# A minibinder for glyoxylate/hydroxypyruvate reductase A

The binder covers a surface made mostly of loops on glyoxylate/hydroxypyruvate reductase A from Alphaproteobacteria. One stretch mixes basic, aromatic and aliphatic side chains, and the neighbouring patch holds small residues among charges of both signs.

Target sequence: MAIYFHWTGSSIDLWQSVLQEMGIESPFYTSDQTFDPAEIEYAIAWAPPAGQLSRFDNLRYVFSVGAGVTHITEDPTFNPEIPVVRLQDDMLVQDMSGHILHWALHFHRHYHRYAQYQRQKKWLRHGYPENSERRIAILGLGQTGLDACVRLRDLGFSVTGWSQSPKTLDGVTCLHGDAALQTVVSGADILVNLLPLTPKTTDLLNKAVFDKMPAGGFVINCSRGASITDEDLIAALDSGHLEAAALDVFRTEPLPEDSPYWMRPDVHVTPHAAAPTNEKSAARFILGNIRKVLDGGIPAPIVDLSRGY

Starting minibinder, 67 residues: DDLTFEELYNRGKRAAIRVRRERGSGRFYAALDELEKLLFRLREKFRKDGSPETLARIREVEDIVTE

Folding the sequences together gives this model.
Amino acid sequence: MAIYFHWTGSSIDLWQSVLQEMGIESPFYTSDQTFDPAEIEYAIAWAPPAGQLSRFDNLRYVFSVGAGVTHITEDPTFNPEIPVVRLQDDMLVQDMSGHILHWALHFHRHYHRYAQYQRQKKWLRHGYPENSERRIAILGLGQTGLDACVRLRDLGFSVTGWSQSPKTLDGVTCLHGDAALQTVVSGADILVNLLPLTPKTTDLLNKAVFDKMPAGGFVINCSRGASITDEDLIAALDSGHLEAAALDVFRTEPLPEDSPYWMRPDVHVTPHAAAPTNEKSAARFILGNIRKVLDGGIPAPIVDLSRGY
Amino acid sequence: DDLTFEELYNRGKRAAIRVRRERGSGRFYAALDELEKLLFRLREKFRKDGSPETLARIREVEDIVTE
């Protein structure tokens, strides 16, 4: 009948105000309070210490304070039969689209060249195609991918989306399945990766993919670092076949100090900052899901552990 | 447009020299506009042929403006 909350550095007053806003009368406990573990039916957690959640014999749901859930599921004591709900609030979706728009426009308008020219005191302009002639491919048509497609379409870009299963979106070419991936990549001036990491998507962006892209193309990765074969990306950038990349995610995070990415002028590094958790938006999403459960519903989205997302 | 890469490259080099020469004059932005158009066409040739040698020659033209 009670909620357990674990997030170091959070604003507890904010969460309590949202509880009141939603009419949730369930007791709300943090790890520094005394309570009966048998009362806990819901946990809201970011990176709880291993063994902390296994104390709750009556736990019904765990709510991740983030789109990723590995900080919960990698705990060897965690009961995998307990459903985990990942964060998917409107602010996270909006911020991911903003990140993608930023880098797509950055490359389309050659701002990456002008940044280098500034350090060289070089006064040189470059032409660019009309938006309708700039071809942008979005790999992954979940909620964030579909929103990015809408935003890019509305700016007049030629947008193609790809997903494993069929999708439709007005004014966007949506292709699906393994055979269609080659078609999508071959037409991509700018390739955006939003695919979840699975055995099939590990190293998916490799030499074969980069070679099929039009010369002078761009890569934006804001999903998972292991989707890209780093050596292959570096080789494609070295040859000039790819002109630049924007990388928000890496195989090892924080990015090791000796990574070749740090010093490359053709690689734009951001520190997993594409869609950070907004605490107020997250609180409304998570406590709204708890309100839904209290009203007899099922919270969403629940992670499918067989898919990993 | 019928111009070969070599014709565009030679025009690009002359346009880049003109940009450098015209700094501070009333003709500067006309020279810069011409170079911009030639570089767009040169980069379109690279987009189609994908040759690292082609890209290197385009970058030679781009570098002339600062020599």

All structures and binding effects here are computed, not measured. Each mutant is made from the best design so far, called the parent sequence, and compared with it. Residues numbered above 100 belong to the target, and all others named here belong to the binder.

## Helices 2 and 3 along the target's K122–Y128 loop

For the L35I+E62D+D63N mutant, we'd expect binding to be weaker than the starting design's. On helix 2, I35 still rests against target L124. On helix 3, the shorter D62 keeps L124 but loses H126 and the backbone hydrogen bond to K122, while neutral N63 gives up the salt bridge to that lysine. Binder L32 also loses R125. A looser hold on K122 is a plausible cause, though the edits cannot be separated.

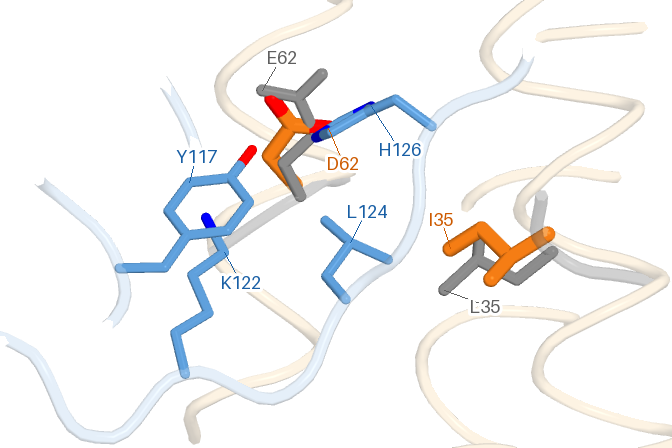
E62D and L35I near target Y117, K122, L124 and H126, with old side chains in gray, new ones in orange and target residues in blue. Here and below, any dashes link polar atoms that lie close in one sampled model; some don't hold up in repeat predictions, and the text doesn't count them.

The L32Y+F46Y mutant's predicted affinity for the target decreases. Where L32 touches only target R125, Y32 also reaches W123 and L124 and hydrogen-bonds to the R125 backbone. Y46 keeps A215 and adds a hydrogen bond to the G240 backbone, and binder E36 gains one to the G127 backbone. These added contacts do not explain the loss.

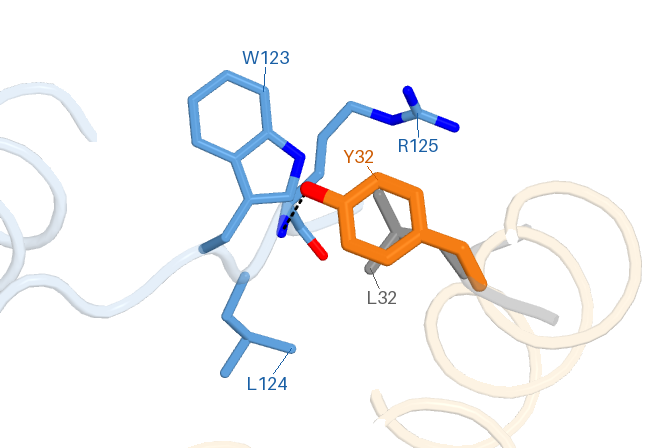
L32Y beside target W123, L124 and R125.

Were the binder to take on R27E+F40Y, the predicted result would be an improvement in binding. Both edits lie on helix 2. Position 27 has no lasting target contact with either residue, and Y40 lies against target G127 and Y128 as F40 does. Binder V65 picks up L124. A more negative binder may suit this basic loop, but neither edit is tested alone. This mutant becomes the parent sequence.

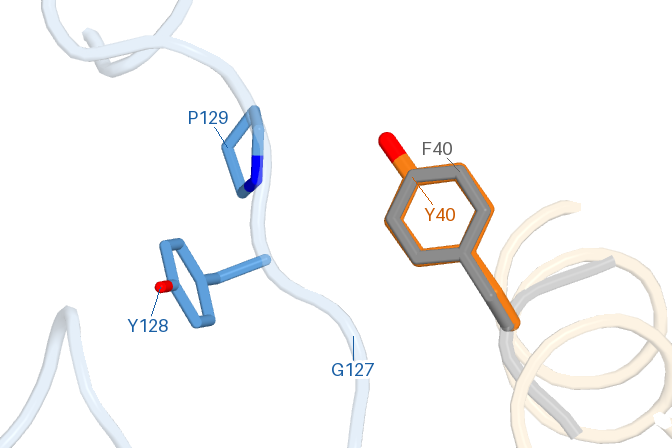
F40Y beside target G127, Y128 and P129.

## Charged contacts and their hydrophobic neighbours

With L32K+R43K, we'd expect much weaker binding than the parent sequence's. In the parent, L32 leans on target R125, and R43 forms a salt bridge with E243 while lying against the like-charged R113. The mutant cannot be placed reliably on the target, so its contacts are unknown. Replacing a leucine with a positive charge beside R125 may introduce repulsion.

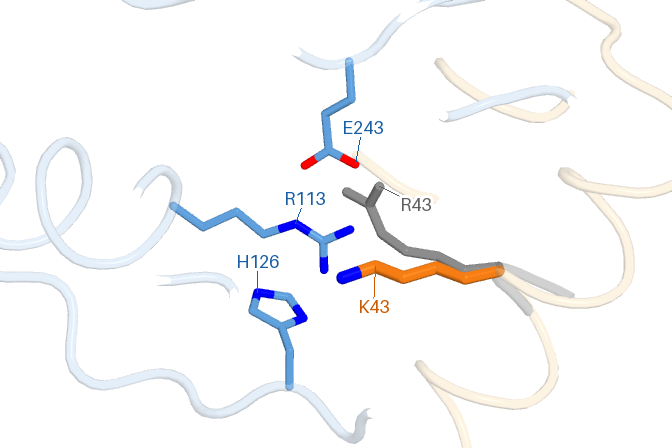
R43K laid onto the parent's pose, near target R113, H126 and E243.

The computed affinity of E36K+E62K falls sharply. Both glutamates grip the target loop in the parent: E36 runs along R125, H126 and G127 and pairs with the charge of R125, while E62 meets K122, L124 and H126. No dependable pose emerges for the mutant. Reversing two charges that face a basic surface probably turns attraction into repulsion.

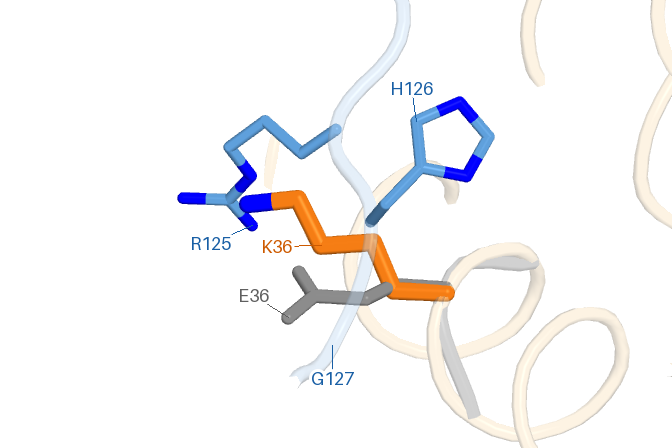
E36K laid onto the parent's pose, near target R125, H126 and G127.

Taking on F28I+R47M would bring a large predicted loss of binding. The parent's F28 sits against target W123, and R47, at the other end of helix 2, forms a salt bridge with D189. The mutant's placement is uncertain. Isoleucine offers no aromatic face and methionine no charge, so either end of the helix could lose its hold.

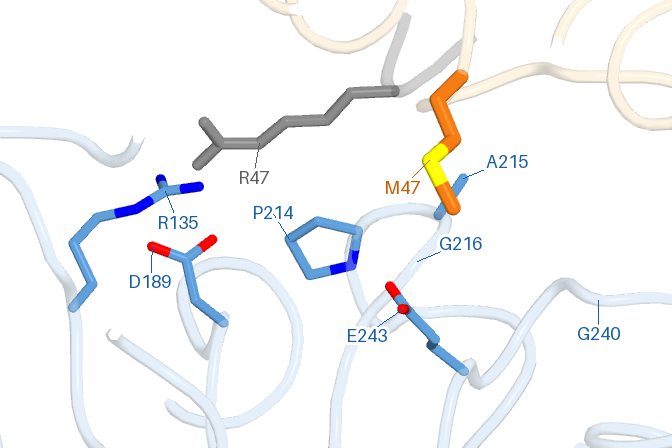
R47M overlaid on the parent's pose, with target residues including R135, D189, P214 and A215.

For L39K+R47Y, expected binding is far weaker than the parent sequence's. L39 normally joins L35 against target L124, a hydrophobic contact that a charged lysine should suit poorly. Tyrosine, meanwhile, cannot reproduce the salt bridge from R47 to D189. Both explanations are inferred from the parent, since this mutant has no trustworthy pose.

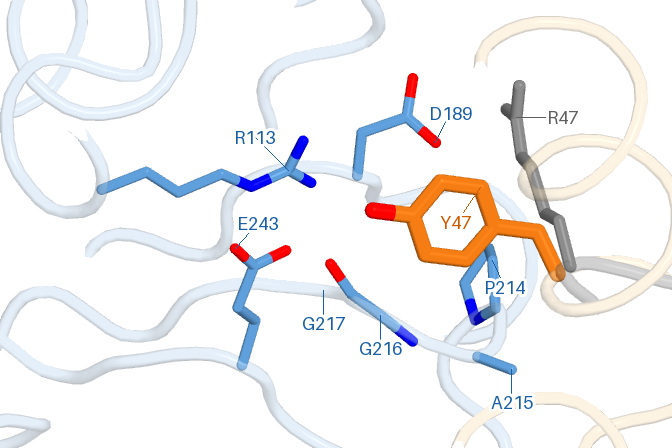
R47Y overlaid on the parent's pose, with target residues including D189, P214, A215 and G216.

The P52N+E62R mutant's modelled affinity drops steeply. On helix 3 of the parent, P52 only grazes target S239, whereas E62 engages K122, L124 and H126. The new contacts cannot be assigned with confidence. A positive charge near K122 may be unfavourable, although removing the proline could also alter the helix.

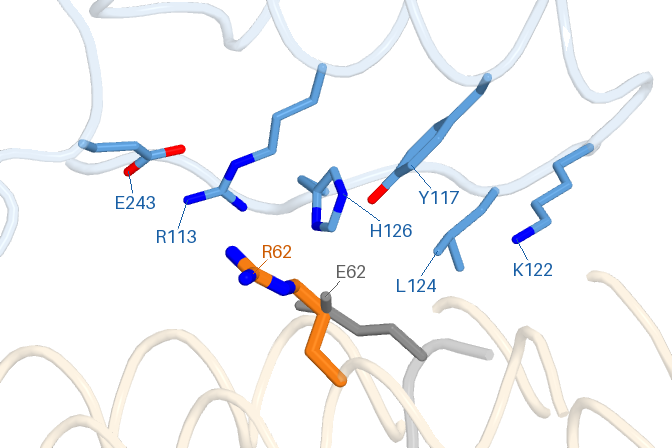
E62R with target R113, Y117, K122, L124, H126 and E243.

Were the binder to adopt L32A+D63W, we'd predict a large loss of binding. The small A32 scarcely reaches target R125, which leucine lies against. W63 trades the aspartate's salt bridge for a glancing contact with K122, despite its bulk. Both helices thus appear to loosen their hold on the loop's basic side chains.

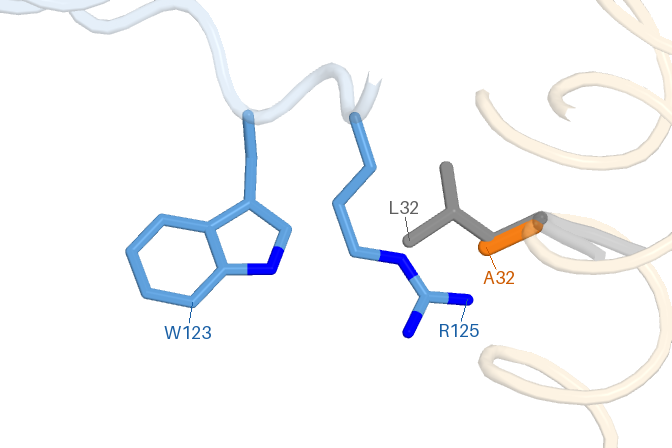
L32A beside target W123 and R125.

For E36W+E62L, we'd expect binding well below the parent sequence's. The two glutamates facing the target loop become hydrophobic, which rules out the salt bridge from position 36 to R125, and the bound arrangement is unresolved. No positive charge is added here, suggesting that at least one glutamate contributes through its own charge or shape.

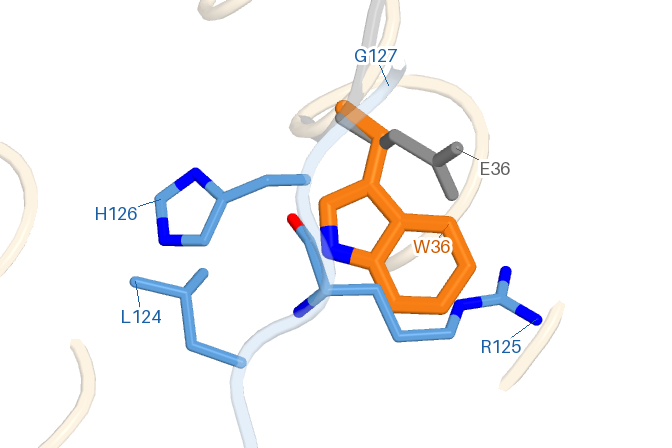
E36W laid onto the parent's pose, near target L124, R125, H126 and G127.

## The end of helix 2, facing target R113 and D189

The R43Y+K48E mutant's predicted affinity increases. Y43 stays against target R113 and removes the close pairing of two arginines, at the price of the salt bridge to E243. Position 48 makes no persistent contact before or after, and binder V65 loses K122 and L124. Relief of repulsion may outweigh these losses, perhaps helped by the more negative overall charge from E48. Both edits pass into the parent sequence.

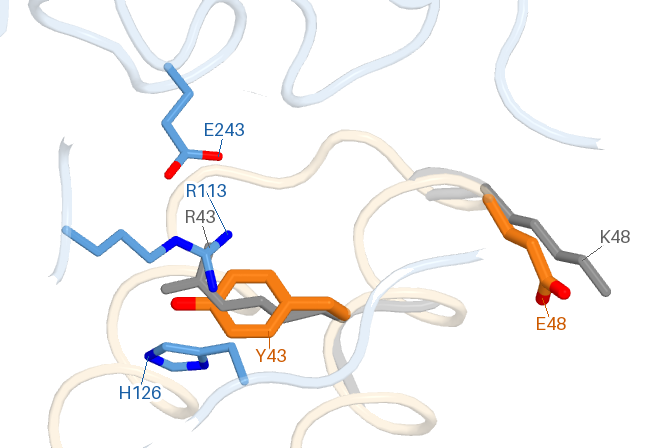
R43Y and K48E with target R113, H126 and E243.

Adding A30D+R47K+T54N would, by prediction, improve binding. K47 keeps the arginine's salt bridge to target D189, remains near the like-charged R135, and gains a contact with P214. Positions 30 and 54 have no stable contact in either form. Lysine may fit this spot better while preserving the charge, but the other edits could contribute indirectly. All three are carried forward.

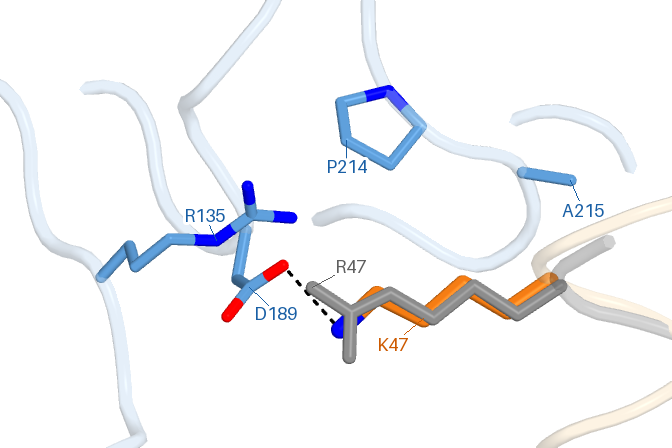
R47K among target R135, D189, P214 and A215.

## Around target R125 and the flanking loops

For D33E+L55R, we'd expect weaker binding than the parent sequence's. E33 has the same charge as aspartate, yet the salt bridge to target R125 dwindles to a faint contact, suggesting that side-chain length matters. R55 lies against G240 as leucine does. Elsewhere, binder F46 gains G216 and E36 loses G127.

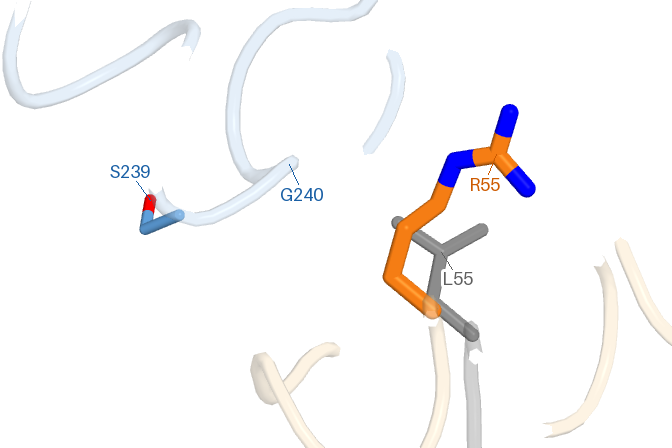
L55R beside target S239 and G240.

The computed affinity of E36D+Y43F+T66G decreases greatly. D36 keeps target H126 and hydrogen-bonds to the G127 backbone, but loses both packing and charge pairing with R125. Binder L32 also parts from R125. F43 still meets R113, while G66 hardly reaches K122, which threonine contacts. The shorter acid's failure to hold R125 is a likely contributor, and glycine may also destabilise the end of helix 3.

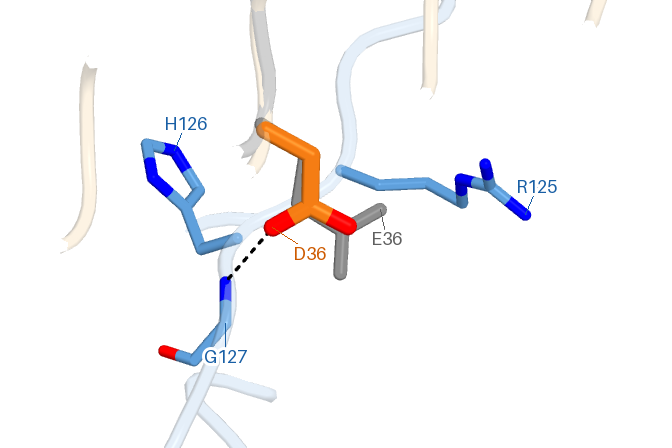
E36D beside target R125, H126 and G127.

Were the binder to take on F28Y+K47R+P52A, the modelled result would be a loss of binding. Y28 keeps the contact with target W123, and A52 skims S239 as proline does. R47 retains the D189 salt bridge and the proximity to R135 but loses P214. This agrees with a preference for lysine at 47, though again the edit is not isolated.

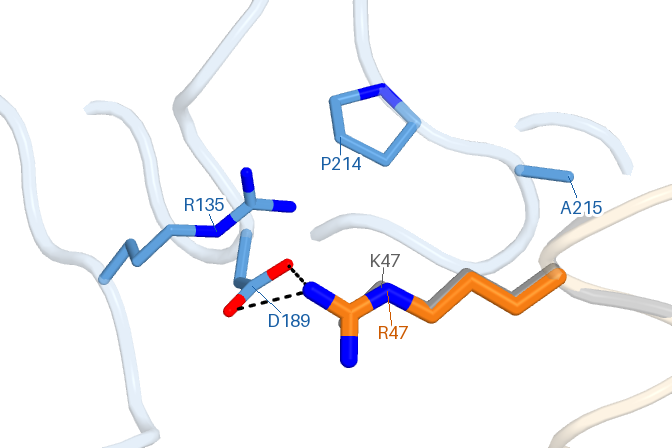
K47R among target R135, D189, P214 and A215.

## The whole interface

The best design carries R27E+A30D+F40Y+R43Y+R47K+K48E+T54N. It is predicted to bind far better than the starting design, and its interface is modelled with confidence.

Final sequence: DDLTFEELYNRGKRAAIRVRRERGSGEFYDALDELEKLLYRLYEKFKEDGSPENLARIREVEDIVTE

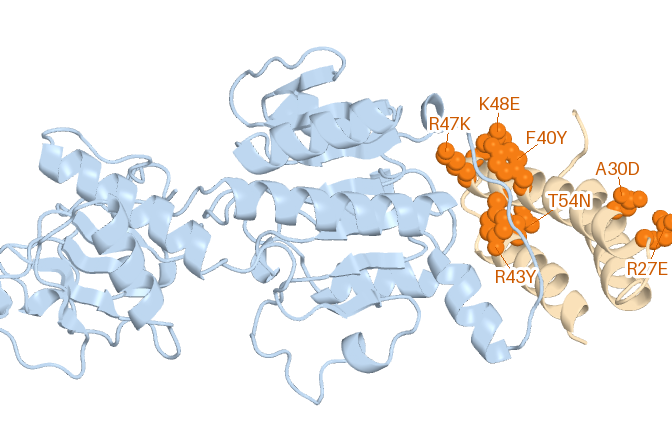
The final complex, with the target in pale blue, the binder in pale orange and side chains that differ from the start as orange spheres.

The predictions favor a binder that meets the target's basic loop with acids of suitable length: D33 and E36 pair with R125, D63 pairs with K122, and E62 spans K122, L124 and H126. Hydrophobic and aromatic side chains fill in around them, with F28 on W123, L32 on R125, L35 and L39 on L124, and Y40 on G127 and Y128. In the final model, the unedited Y29 also hydrogen-bonds to W123, and T66 rests on K122.

On the neighbouring patch, the favored binder presents a neutral tyrosine at 43 to target R113 and a lysine at 47 to D189 and P214, with F46 on A215 and L55 on G240. Every predicted gain also adds an acid outside the direct contacts, at 27, 30 or 48, hinting that overall negative charge helps.

Because all edits come in groups, preferences at single positions remain inferences. With that limit, the predictions argue against shortening, neutralising or reversing the glutamates at 36 and 62, giving up the aspartates at 33 and 63, placing lysine at 32 or 39, and removing the positive charge at 47. They favor keeping the salt bridges to target K122, R125 and D189 intact, with leucines and aromatic rings packed beside them.